Mutating a minibinder against a DUF1987 domain-containing protein

A phenylalanine on a helix, flanked by lysines, was the landmark of this site on the target, a DUF1987 domain-containing protein from Bacteroidota. Around it lay a tyrosine-bearing loop and a helical stretch rich in acidic side chains. All structures and binding outcomes described here were computed by a model, and none was measured.

Target sequence: MDVLSIKGTSQYPEVLLNKKKGSLEFSGNSLPEDAKGFFEPIIDWINDYIQSPCEQTTISFRMIYYNTPSSKIIFQLLKKFEGIQKNEQSKVLVHWYYADDDIDMREAGGDYSENVKIPFKLIAYKE

Starting binder, 65 residues: MSFAERLRRERAIVEEAVRRYAPENREEFDRLYAEAVRSGDLGPLPRLYLKIVIAHHLRRKAAAQ

The two are predicted to dock like this:
Amino acid sequence: MDVLSIKGTSQYPEVLLNKKKGSLEFSGNSLPEDAKGFFEPIIDWINDYIQSPCEQTTISFRMIYYNTPSSKIIFQLLKKFEGIQKNEQSKVLVHWYYADDDIDMREAGGDYSENVKIPFKLIAYKE
Amino acid sequence: MSFAERLRRERAIVEEAVRRYAPENREEFDRLYAEAVRSGDLGPLPRLYLKIVIAHHLRRKAAAQ
């Protein structure tokens, strides 16, 4: 599957994954009651992508809020991309967007950045 | 789902992780939970949970050597 697109709601993030561009975009809220079930097709797409990744991979997060199970899944996804960067299969960059007054989201991006060996750009925006 | 319901679910998950894997973080959890109740902002709870998950992962990796 070259493109995976999931429409966002108040409970589920918008997800746009493009194999040919090497682009993954997550935005909005992630409050799934069954996070493993919701993310299963996303993880399947990623597992396929990392078999033959683009020379550059850009992962963008524009999250408003994500629940505790989602935070663990985000870490697990990032560890997969850390693997292809370490093996020099792809140059991976994370764009972590946060509202300029959202201290928790800024610090969350910092927390992930300190715990995976992938370059992060923490990008403030105004609401 | 209501804010109160979301708060109960998040509390249950994070408090259990503190109890099982990071009892030294109990004071931090109590402070963050009290702040979440007061402010209506759950954001700090997933951050504490992530710290616990990462620390536990690192301990398991070291023990497997």

In the starting complex, binder helix 1 placed E10, I13 and V14 against target T68, while binder R9 formed a salt bridge with target E33. On binder helix 3, P46 lay against the target's Y65 loop, R47 paired with its acidic D104, E107 and D111, and L50 and I54 covered its phenylalanine, F75. Each variant was made by mutating the template, meaning the best binder up to that point.

1. E10G+I54M sent computed binding far down. In the template, E10 on helix 1 had hydrogen-bonded to the side chain and backbone of target T68, and I54 on helix 3 had rested on target F75 and N115. The variant could not be placed reliably. Glycine removes the hydrogen-bonding group and tends to loosen a helix, but its effect was not separable from the methionine's.

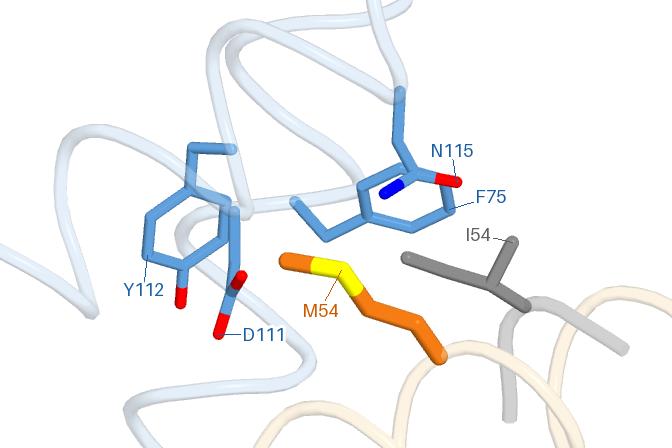
The I54M mutation beside target F75, D111, Y112 and N115, with the old side chain in gray, the new one in orange and target residues in blue. Only one of the repeated predictions is pictured each time, with dashes for its possible hydrogen bonds; only those that persist from model to model count as bonds in the text.

2. With P44E+P46R, computed binding went up, and the variant became the template. Both positions sat early in helix 3. P46 had lain against target Y65, N67 and T68, whereas R46 hydrogen-bonded to the backbone of target Y66 and pressed against Y66 and S71. E44 traded the proline's contact with target D104 for a like-charge approach to D104 and E107. Elsewhere, binder H57 met target K79, and binder R9, L42 and R47 lost some packing. The arginine seemed the likelier source of the gain, though this pair did not isolate it.

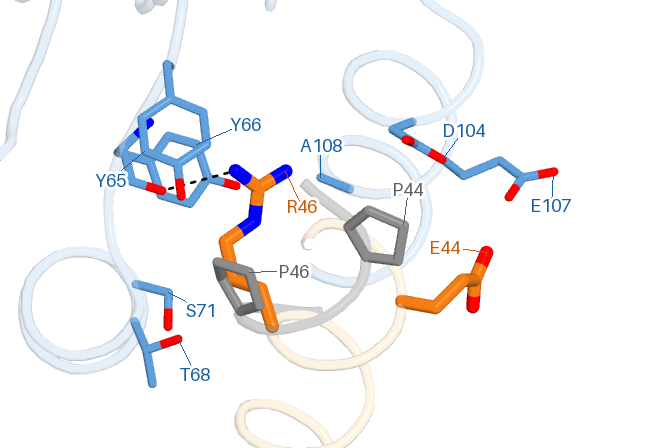
P46R and P44E among target Y65, Y66, S71, D104 and E107.

3. A22G+R46Y was far less likely to bind, by the model, and gave no dependable pose. A22, in a binder loop, had made no lasting contact with the target. Suspicion therefore fell on losing the arginine's hydrogen bond to target Y66, although glycine might also have loosened the binder's fold.

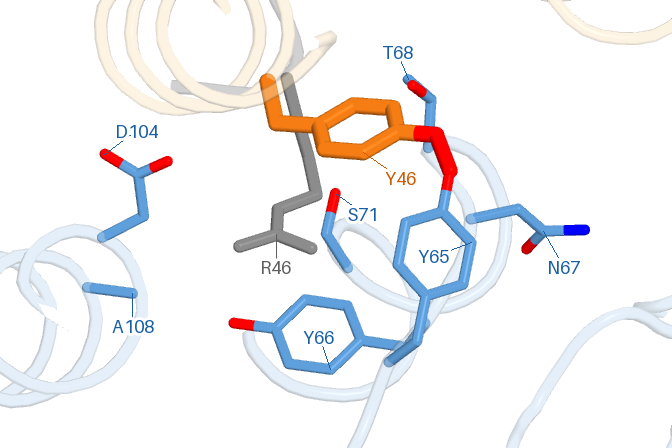
R46Y near target Y65, Y66, T68 and S71.

4. E10D+K61E raised computed binding, and both mutations were carried forward. The shorter D10 kept a hydrogen bond to target T68 but gave up the glutamate's backbone bond and packing there. Position 61, late in helix 3, went from no consistent contact to grazing target K79. These contacts did not clearly explain the gain.

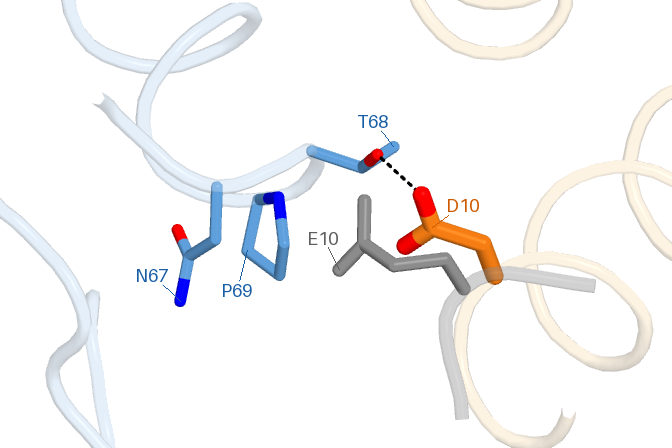
E10D beside target N67, T68 and P69.

5. For R9K+E61M, computed binding fell steeply, leaving the binder's placement uncertain. R9 on helix 1 had only brushed target E33, and E61 had been just as lightly engaged with target K79. Such faint contacts did not account for so large a drop.

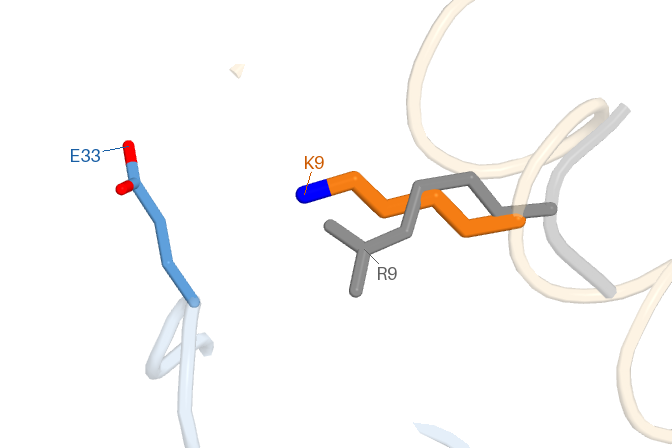
R9K with target E33.

6. I13A+H57R made the binder much less likely to bind, by the model. I13 on helix 1 had leaned on target P69, and H57 on helix 3 on target F75 and K79. No convincing complex emerged afterward. Alanine offers less nonpolar surface, and arginine would bring a positive charge toward the lysine, so either could have been responsible.

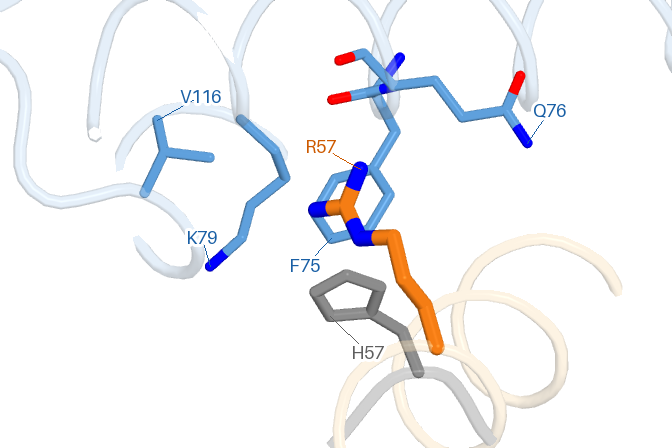
H57R near target F75, Q76, K79 and V116, with the variant laid onto the template's pose.

7. Under L42A+L50S, both in helix 3, computed binding dropped sharply and the pose was unresolved. L42 had scarcely reached target Y65, while L50 had sat against target Y112. A small polar serine plausibly suited that aromatic surface poorly, though it was not tested alone.

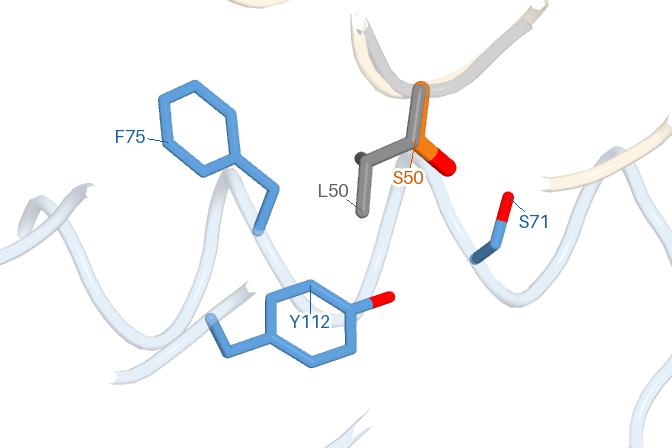
L50S near target S71, F75 and Y112, with the variant superimposed on the template's pose.

8. I54V left computed binding about level, and the template kept I54. Valine touched target F75 and N115 as isoleucine had, and neighboring binder V53 gained contact with F75. This spot appeared to accept either branched hydrophobic side chain.

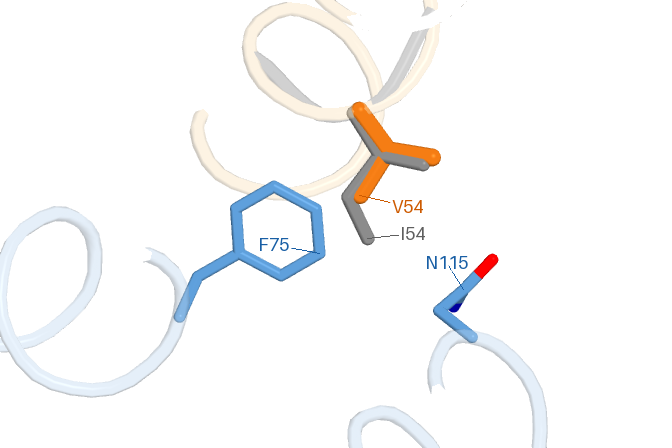
I54V against target F75 and N115.

9. R46E was less likely to bind, by the model. Glutamate found a hydrogen bond to target Y65 but lost the arginine's packing and backbone bond at target Y66. A carboxylate cannot donate a hydrogen bond to a backbone carbonyl, and the new contact was apparently a poor substitute.

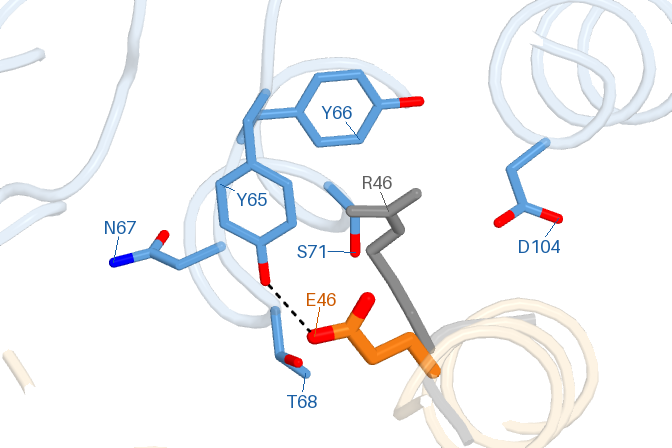
R46E with target Y65, Y66, S71 and D104.

10. M1F+R6K lowered computed binding. At the binder's N terminus, M1 had skimmed target E33, whereas F1 settled on target L31. On helix 1, R6 had lightly touched target L31 and Y65, and K6 lay more fully against Y65. Packing seemed to increase, so the contacts left the decline unexplained.

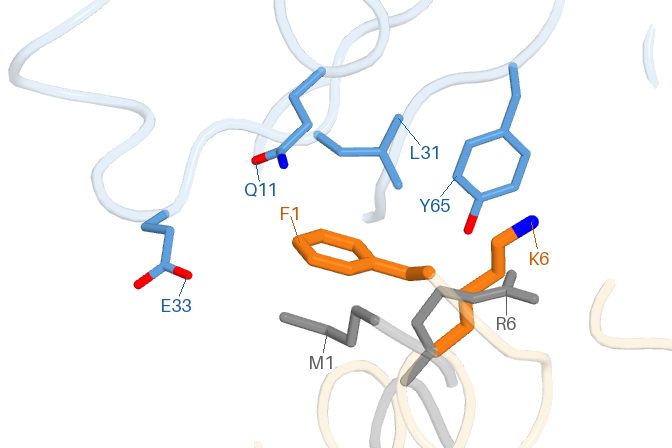
R6K and M1F near target Q11, L31, E33 and Y65.

11. With D10N+H57R, computed binding went far down, and no trustworthy pose was found. D10 had hydrogen-bonded to target T68, which asparagine could in principle also do, and H57 had contacted target F75 and K79. The recurrence of H57R in a large loss suggested repulsion from that lysine, although a second mutation again clouded the reading.

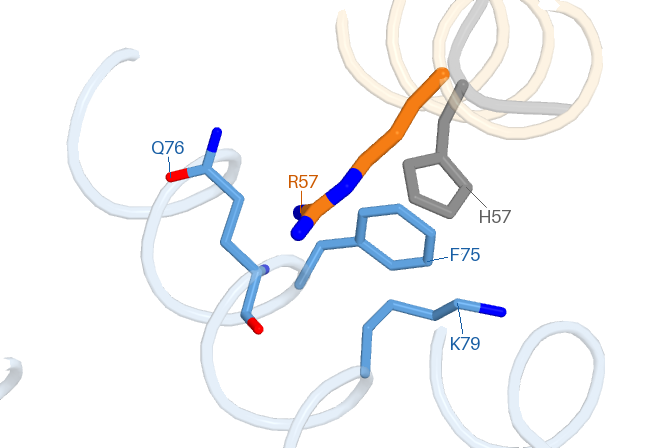
H57R overlaid on the template's pose, beside target F75, Q76 and K79.

12. H57D sent computed binding far up and entered the template. Aspartate preserved the contact with target F75 and formed a salt bridge with target K79, which histidine had merely rested against. Binder V53 also gained contact with F75. Matching the lysine with an opposite charge was the likely reason, consistent with the losses in both variants carrying R57.

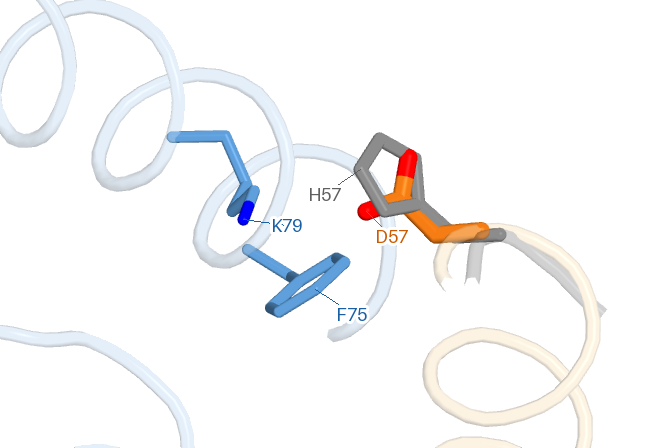
H57D beside target F75 and K79.

13. R46P, a return to the starting residue, brought computed binding down. Arginine had bonded to the backbone of target Y66 and fitted against Y66, T68 and S71, while proline only grazed T68. Binder L50 also lost contact with target F75. Binder R9 gained contact with target P69, and binder D41 no longer approached the like-charged target D104, but evidently neither compensated. This single mutation supported crediting R46 in variant 2.

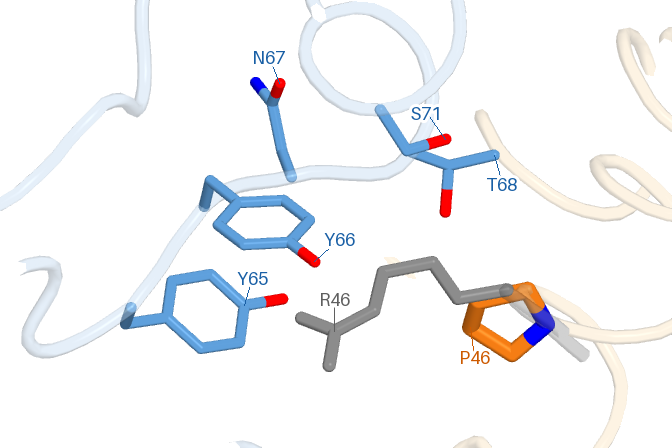
R46P among target Y65, Y66, N67, T68 and S71.

14. The L42F+D57N variant was far less likely to bind, by the model, and had no well-defined position on the target. Asparagine removed the charge that had paired with target K79, next to F75, and phenylalanine added bulk where L42 had hardly met target Y65. Since earlier templates had held a pose without that salt bridge, the phenylalanine may have contributed too.

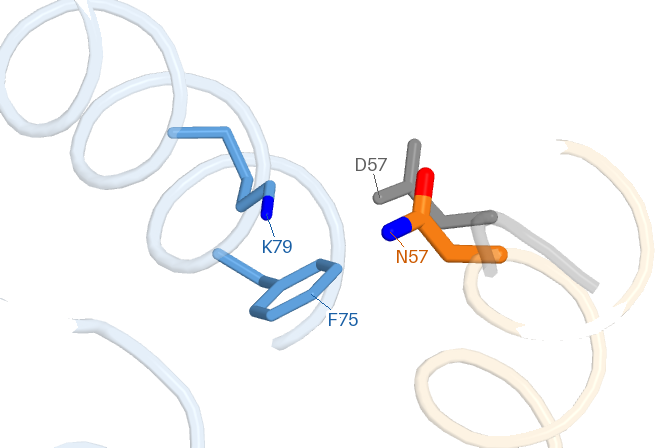
D57N with target F75 and K79.

15. With G43R, computed binding rose greatly, and this variant became the template. Glycine, near the start of helix 3, had offered the target no stable contact. Arginine reached target Y65 and D104, lying against both and forming a salt bridge with the aspartate. Its long, positively charged side chain probably suited this meeting of aromatic and acidic surfaces, and replacing glycine may also have steadied the helix.

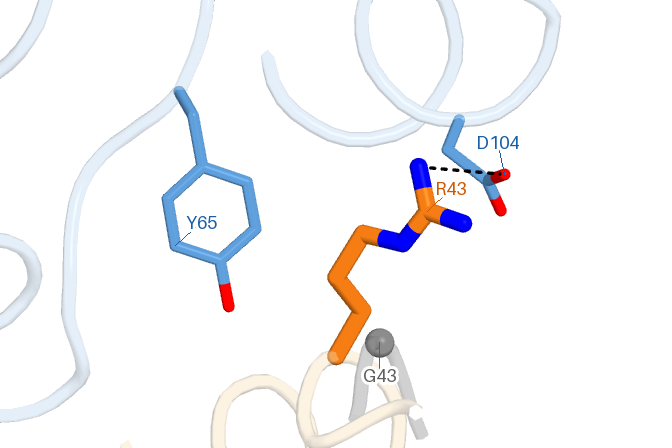
G43R beside target Y65 and D104.

16. E61R was about as likely to bind as the template, by the model, and was not kept. By now E61 had a salt bridge to target K79 but also sat near the like-charged target E82. R61 lay against K79 despite their shared positive charge. Between oppositely charged target residues, either choice may have carried offsetting costs and benefits.

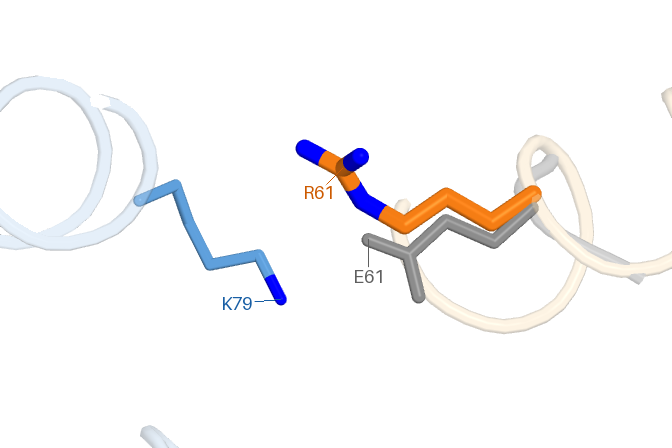
E61R next to target K79.

17. R43N+R46W cut computed binding severely, and the model could not settle on a complex. The pair removed both the arginine bridging to target D104 and the one bonding to the backbone of target Y66. Neither short, neutral asparagine nor bulky tryptophan seemed a close substitute, but their shares of the loss were unknown.

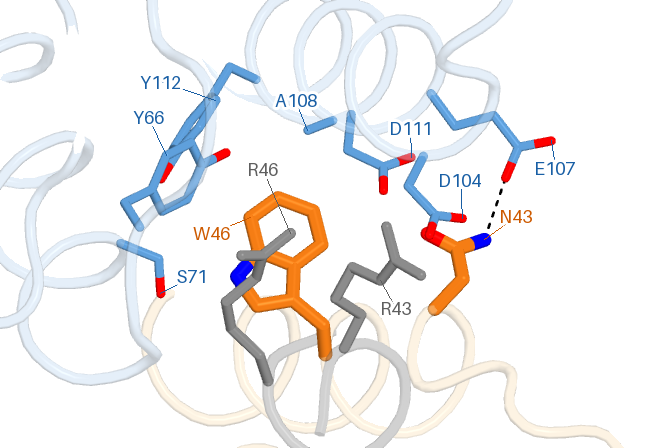
R46W and R43N near target Y66, S71, D104, E107 and Y112.

18. After R46L alone, computed binding went far down, with no reliable pose. Leucine's side chain could not replace the hydrogen bond to target Y66, and it was probably ill suited to the polar surroundings of target T68 and S71. The contacts did not show why it fared worse than proline or glutamate had in earlier templates.

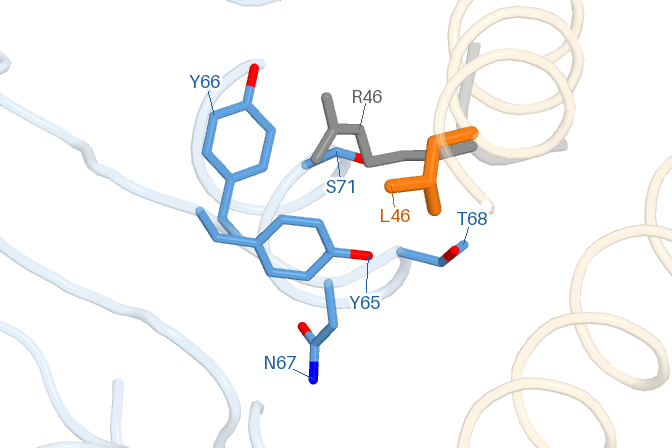
R46L with target Y65, Y66, N67, T68 and S71.

19. L42A+Y49W proved much less likely to bind, by the model, and its placement was doubtful. Y49 on helix 3 had nestled against target T68 and K72, where a larger ring might not have fitted. L42 had little contact with target Y65, yet every pair that changed it lost heavily, so a role in the binder's own fold remained possible.

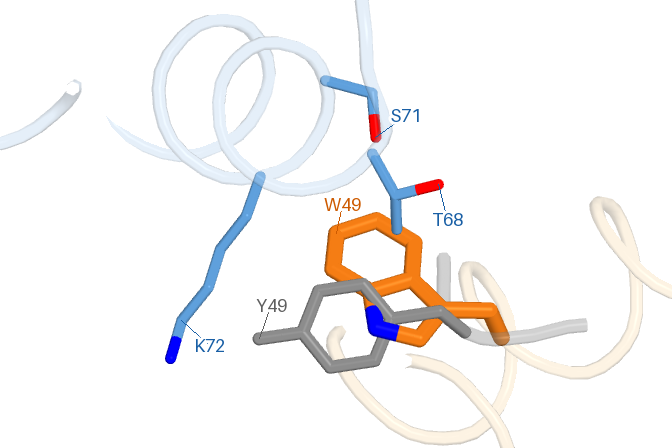
Y49W near target T68, S71 and K72.

The best design overall was variant 15, which carried E10D+G43R+P44E+P46R+H57D+K61E. Its computed binding was far above that of the starting binder, and its interface was predicted with confidence.

Final sequence: MSFAERLRRDRAIVEEAVRRYAPENREEFDRLYAEAVRSGDLRELRRLYLKIVIAHDLRREAAAQ

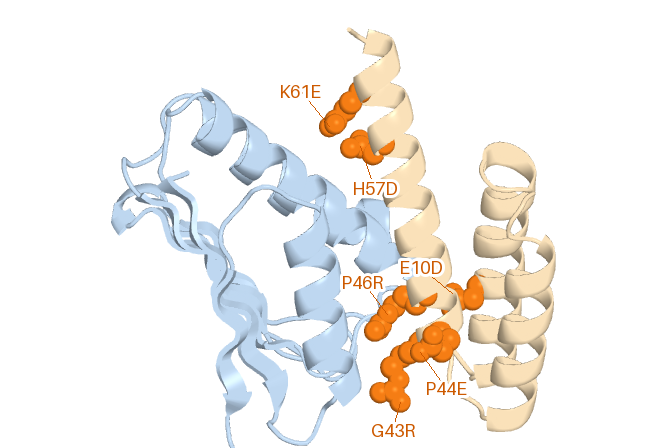
The whole final complex, with the target in pale blue, the binder in pale orange and the side chains that differ from the start as orange spheres.

The predictions favored a binder helix with a hydrophobic middle and charges matched to the target on either side. Single mutations gave the clearest support to three binder residues: R43 against target Y65 and D104, R46 bonding to the backbone of target Y66, and D57 pairing with target K79. Between them, binder Y49, L50, V53 and I54 covered the target surface around K72, F75 and Y112, with valine serving about as well at 54. Binder R47 bridged to target E107 and D111, while D10 and I13 on helix 1 supplied a hydrogen bond to target T68 and nonpolar contact with P69, although these roles were never tested in isolation.

The predictions disfavored every replacement tried for binder R46, whether acidic, aliphatic, aromatic or proline, with the aromatics seen only in pairs. Paired mutations also cautioned, less firmly, against arginine at binder position 57, glycine at 10, small side chains at 13 and 50, tryptophan at 49, and changes to L42. Binder position 61 accepted either charge, and E44 was tolerated near target D104, so charge matching appeared to matter at particular positions more than across the whole interface.